The starting design is a nanobody with no settled place on its target, the UPF0235 protein JJ873_06270 from Maricaulis sp. Every structure and binding outcome here is a prediction, with no laboratory measurement behind it.

Target sequence: MFETGSGQLDVRVRVTPKSAADSVEGLHVGADGKSALALRVRALPDKGKANKAVIALFADWARCAKRDIDVVRGATARIKTLRVSGSADQLTRIRQQLEALTHER

Starting nanobody: QVQLQESGGGLVQAGGSLRLSCAASGNTSGIVLTGWYRQAPGKERELVASITRRGSTNYADSVKGRFTISRDNAKNTVYLQMNSLKPEDTAVYYCAAISRNELSRRRAGFDFFRYWGQGTQVTVSS

Backbone model:
Amino acid sequence: MFETGSGQLDVRVRVTPKSAADSVEGLHVGADGKSALALRVRALPDKGKANKAVIALFADWARCAKRDIDVVRGATARIKTLRVSGSADQLTRIRQQLEALTHER
Amino acid sequence: QVQLQESGGGLVQAGGSLRLSCAASGNTSGIVLTGWYRQAPGKERELVASITRRGSTNYADSVKGRFTISRDNAKNTVYLQMNSLKPEDTAVYYCAAISRNELSRRRAGFDFFRYWGQGTQVTVSS
């Protein structure tokens, strides 16, 4: 679902556009066994609008600045990679928040 | 609904130790993330430490090596062991928590943590 770099965190998201609300929907596990953060956005599937809505939703959920989030993979795809820049403390907090969504066994 | 109650605050000399407790009651089975925040006079509230249900921990740089967060699942209680206390650790300490459902079904614009305690004062004298 996510990978850590120096000063950055890459997050895999699965986006459903044209929804009734902008909301975080938990984890989605794809056919390849890889998980992604499931997001719903009201924005239409039109490229820039959906990506802007995804950045805004994730920023609100993660409590970070929109300017620190880039779509680095999958700009025109349902599965996207968001790159979050920030301090080590901020990124660790966000990583922990993502880990809290994982299913307990 | 979940209620959080902090305890263990007080007055202590610099270099001393305190253990804070955050007891959760109510519908606690869904809580997946619990954190300690603190707010000193005139400053913004800041995250001190957090712990997941599975035991994963996170600390602010200012407390690493001095503070330890832990949990006792049987008592539905999260602890913050504070060692080597400094005057700058003086603050009201708040416990906060969120359930998996609240974390995974969040609409934009809502506060991240759903449940908060009343706060407990920690005062570290020189």

Residues are numbered sequentially along each chain, not by an antibody scheme. Each round changes the working design, the best nanobody so far.

## Round 1: R54L and G109H

Would R54L in CDR2 and G109H in CDR3 be a gain or a loss for predicted binding? A loss. One removes a positive charge and the other replaces a flexible glycine, but without a reliable pose, contacts cannot explain the result.

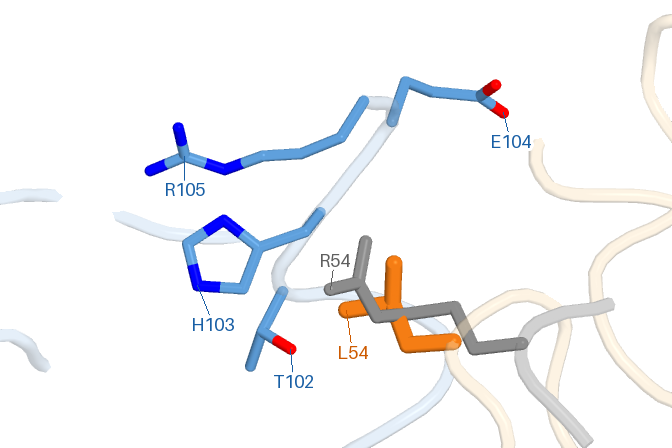
R54L, with the old side chain gray, the new one orange, and target Thr102, His103, Glu104 and Arg105 blue. Each close-up shows one of several predicted models, with close polar atoms joined by dashes; the text follows the consensus of the predictions, so the two can differ.

## Round 2: V32E and R53P

Do V32E in CDR1 and R53P in CDR2 strengthen modelled binding? No, it weakens. Charge replaces a hydrophobic side chain and proline constrains a loop, but the placement remains too uncertain to blame either.

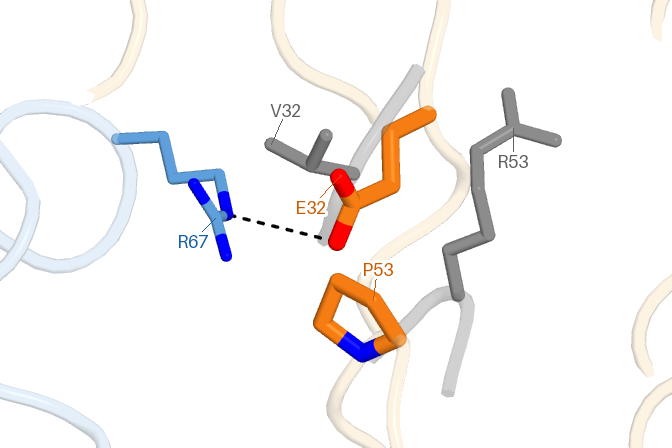
V32E and R53P with target Arg67, the old binder laid onto the new pose.

## Round 3: R100L and A108E

Is predicted binding worse or better with R100L and A108E? Worse. Both make CDR3 more negative, though there are still no dependable contacts to interpret.

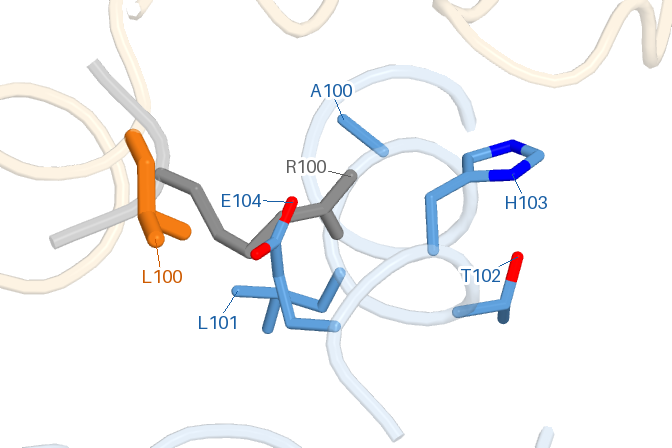
R100L with target residues Ala100 through Glu104.

## Round 4: S56N and L103M

In what direction, if any, would S56N in CDR2 and L103M in CDR3 move computed binding? Downward. The first stays polar and the second hydrophobic, and the unsettled pose offers no explanation.

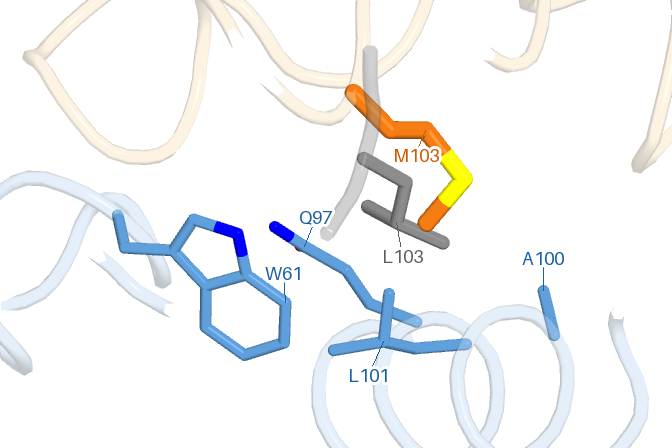
L103M with target Trp61, Gln97, Ala100 and Leu101.

## Round 5: R53E and S104T

Would R53E in CDR2 and S104T in CDR3 leave the nanobody binding any differently? Essentially no, by prediction. Reversing a charge and adding a methyl group yield no clear placement, and the starting sequence remains the working design.

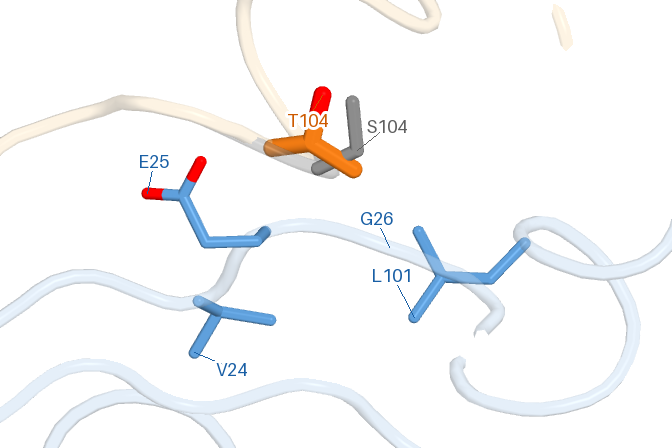
S104T with target Val24, Glu25, Gly26 and Leu101.

## Round 6: S104L and F112Q

Is the variant with S104L and F112Q, both in CDR3, an improvement in predicted binding? Yes, a large one, and both changes are carried forward.

The nanobody now has a defined pose. Its Leu104 rests against target Val24, Glu25 and Leu101, while its Gln112 lies against target Arg93. Leucine plausibly anchors the loop where a target strand and helix present hydrophobic side chains, which serine or threonine would cover poorly. Still, neither change can take sole credit.

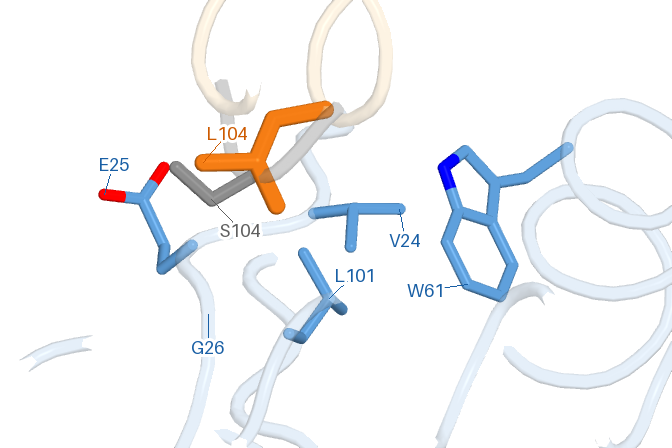
S104L with target Val24, Glu25, Trp61 and Leu101.

## Round 7: R100Y and R106K

Would R100Y and R106K in CDR3 bring a modelled gain or loss? Neither, so they are set aside.

Binder Arg100 forms a salt bridge with target Glu104, whereas tyrosine leans on target Leu101. Binder Arg106 hydrogen-bonds to target Gln97 but sits near the positive target Arg93, while lysine lies against target Trp61. New packing and less repulsion may offset the lost polar bonds.

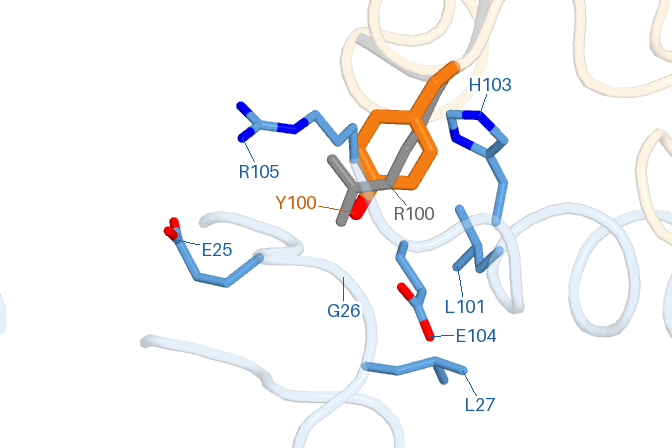
R100Y with target Leu101, His103 and Glu104.

## Round 8: R106Y and R107N

Are R106Y and R107N in CDR3 expected to strengthen binding? No, they are predicted to weaken it greatly.

Binder Tyr106 meets target Leu57 and Asp60, giving up the bond to target Gln97. At binder position 107, a salt bridge to target Asp60 becomes a hydrogen bond. Binder Ala108 also loses its backbone hydrogen bonds to that aspartate, which suggests that this stretch of the loop is dislodged.

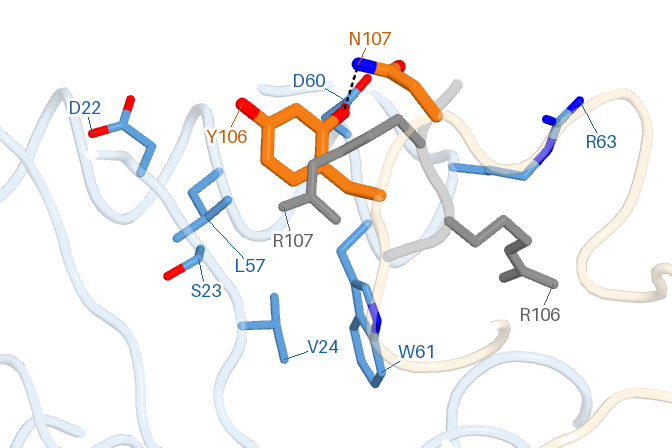
R106Y and R107N with target Leu57, Asp60, Trp61 and Arg63.

## Round 9: T52F and R54L

Is computed binding worse or better with T52F and R54L in CDR2? Far worse, and the pose becomes uncertain.

In the working design, Thr52 fits against target Gln96 and Ala100, and binder Arg54 meets target His103 through packing and a backbone hydrogen bond. Phenylalanine may be too bulky beside the helix, though losing the arginine could matter too.

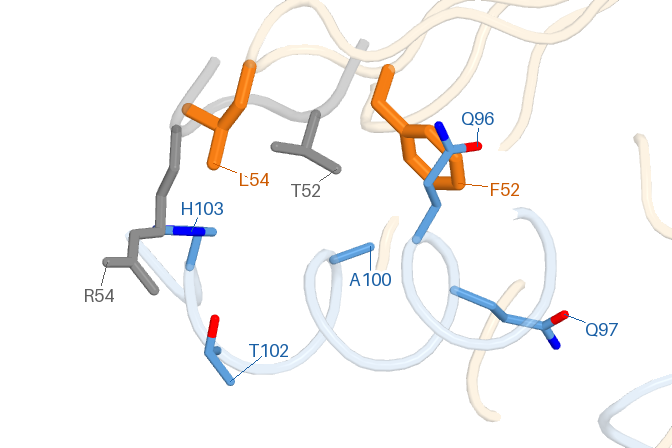
T52F and R54L with target Gln96, Ala100 and His103.

## Round 10: R106L and A108G

Which way, if any, would R106L and A108G in CDR3 move predicted binding? Upward, and both join the working design.

Binder Leu106 only grazes target Asp60, Trp61 and Gln97. It gives up arginine's hydrogen bond, but also removes a positive charge near target Arg93, which may be the benefit. Binder Gly108 keeps alanine's backbone bonds to target Asp60, perhaps with less strain. Binder Arg107 loses its salt bridge to that aspartate, so the bridge appears dispensable.

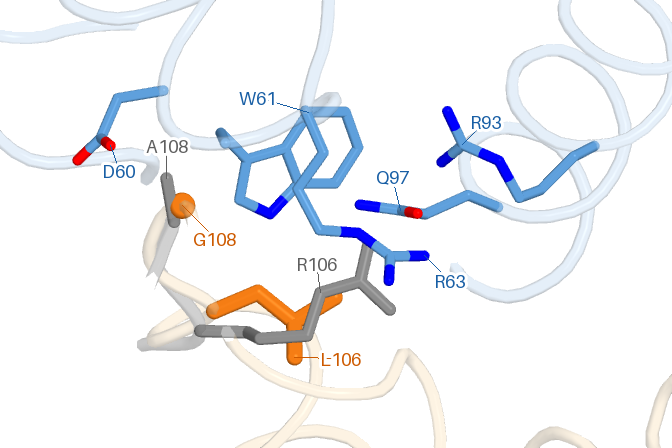
R106L and A108G with target Asp60, Trp61, Arg93 and Gln97.

## Round 11: L104M and G108D

Would the nanobody bind any differently with L104M and G108D in CDR3? Yes, it is predicted to bind more weakly.

Binder Met104 retains target Glu25 and Leu101 but loses Val24. Binder Asp108 keeps the backbone bonds while pressing a like charge against target Asp60. These costs seem to outweigh new contacts, including salt bridges from binder Arg53 and Arg107 to target Glu104 and Asp60, respectively.

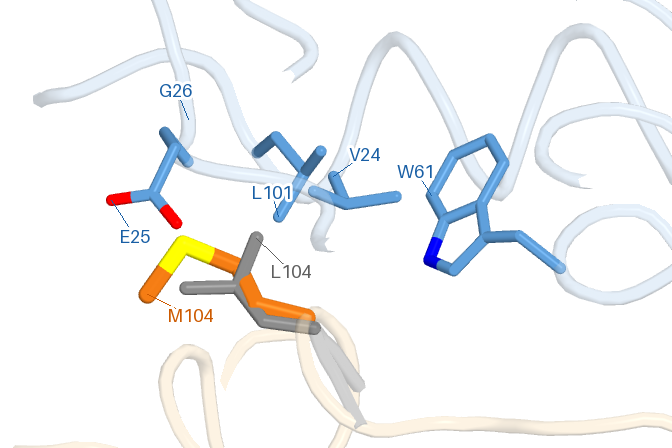
L104M with target Val24, Glu25 and Leu101.

## Round 12: L33P and G108S

Does L33P in CDR1 with G108S in CDR3 improve on the working design? No, modelled binding takes a large step backward, and no reliable pose remains.

Beforehand, binder Leu33 covers target Gln96 and Ala100, and binder Gly108 bonds to target Asp60. Proline is the likelier cause, since it can distort the backbone and position 108 keeps its bonds as alanine, glycine or aspartate.

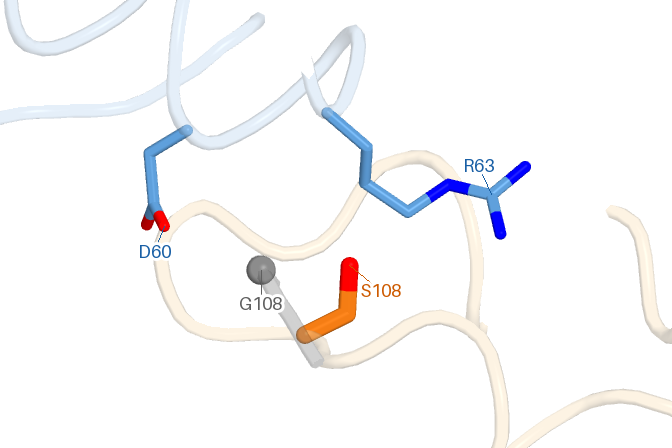
G108S with target Asp60 and Arg63, the variant laid onto the earlier design's pose.

## Round 13: S56D and G108D

Are S56D in CDR2 and G108D in CDR3 a gain or a loss for predicted binding? Neither one, and the working design stands.

Binder Ser56 hydrogen-bonds to target Gln96 and Glu99, while aspartate instead sits against the negative Glu99. Binder Asp108 again keeps its backbone bonds beside target Asp60. Binder Leu33 loses target Gln96, but binder Leu106 gains packing against target Arg63 and Gln97, perhaps compensating. G108D being tolerated here hints that methionine drives the loss in round 11.

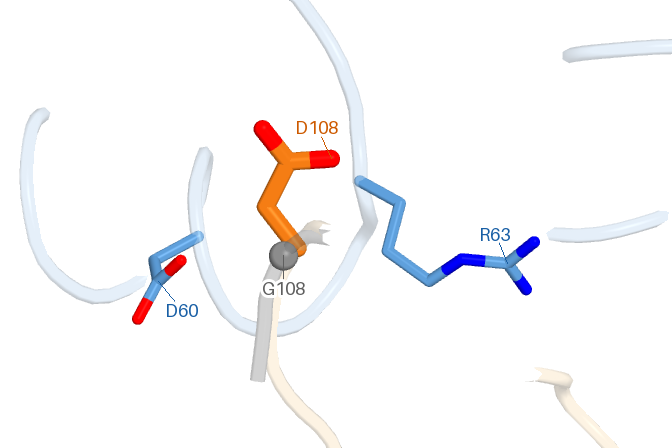
G108D with target Asp60 and Arg63.

## Round 14: L33I and L106G

Do L33I in CDR1 and L106G in CDR3 strengthen computed binding? No, it becomes much weaker.

Binder Ile33 keeps target Ala100 but loses Gln96, and binder Gly106 merely brushes target Trp61. CDR2 also loses packing against target Glu99, Ala100 and His103, although binder Phe110 gains target Arg93 and Gln96. Different branching at 33, a looser loop at 106, or both may shift the interface.

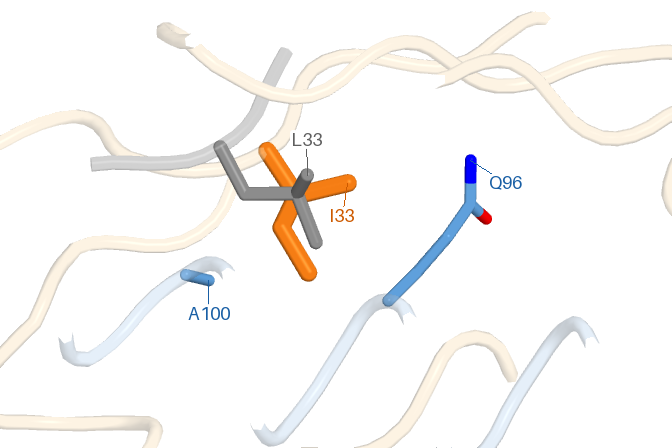
L33I with target Gln96 and Ala100.

## Round 15: S50Y and I51N

Is modelled binding worse or better with S50Y and I51N in CDR2? Worse.

Binder Tyr50 lies against target Gln96 and still hydrogen-bonds to it, but lacks the backbone bond seen with serine. Binder Asn51 loses isoleucine's faint touch on the same residue. Binder Thr57 and Asn58 gain bonds to that glutamine, while binder Leu33, Thr52 and Gly108 each give up contact. The large ring may force a rearrangement, or asparagine may unsettle the nanobody's own packing.

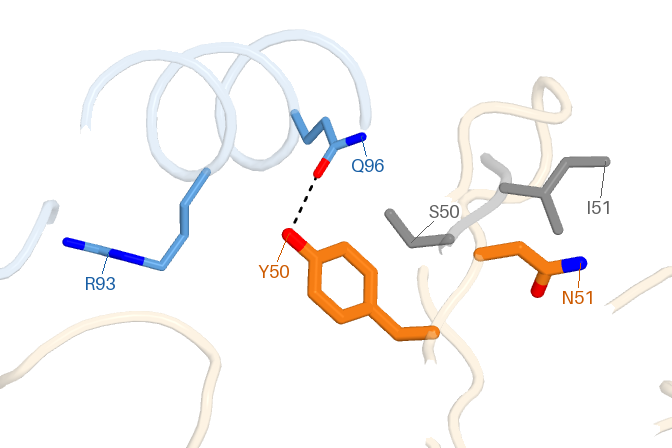
S50Y and I51N with target Arg93 and Gln96.

## Round 16: I51M and R53Q

In what direction, if any, would I51M and R53Q in CDR2 move predicted binding? It stays put, and neither is kept.

Binder Met51 skims target Gln96 as isoleucine does. Binder Gln53 just reaches target Glu104, where arginine has no lasting contact. Both positions seem to contribute little directly.

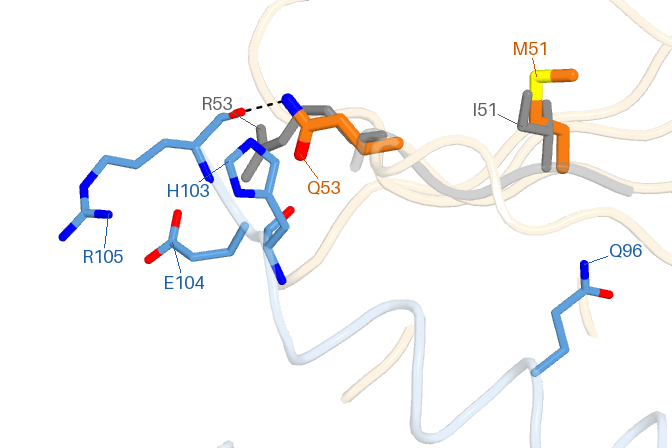
I51M and R53Q with target Gln96, His103 and Glu104.

## What the target favors

The best design comes from round 10. It carries S104L, R106L, A108G and F112Q, has a confidently modelled interface, and is predicted to bind far better than the start.

Final nanobody: QVQLQESGGGLVQAGGSLRLSCAASGNTSGIVLTGWYRQAPGKERELVASITRRGSTNYADSVKGRFTISRDNAKNTVYLQMNSLKPEDTAVYYCAAISRNELLRLRGGFDQFRYWGQGTQVTVSS

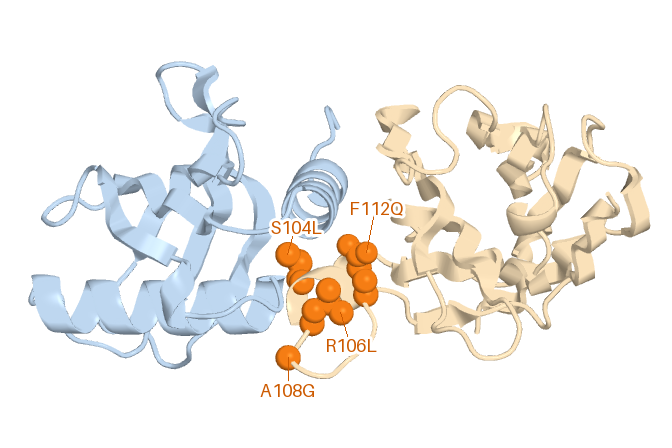
The final complex, with the target pale blue, the binder pale orange and side chains that differ from the start as orange spheres.

In CDR3, the predictions favor hydrophobic anchors: Leu104 against target Val24, Glu25 and Leu101, and Leu103 against target Gln97 and Leu101. They also favor an uncharged leucine at binder position 106, a backbone at 108 that bonds to target Asp60, and a polar binder Gln112, which here bonds to target Gln97.

CDR1 and CDR2 hold the target helix around Gln96 and Ala100, using hydrophobic binder Val32 and Leu33 and small polar binder Ser50, Thr52 and Ser56. Binder Arg54 adds a salt bridge to target Glu104.

Because the changes come in pairs, individual preferences remain inferences. With that caution, the predictions argue against bulky rings at binder positions 50 and 52, replacing Leu33, Arg54 or Leu104, tyrosine or glycine at 106, and changes that pull the CDR3 backbone away from target Asp60.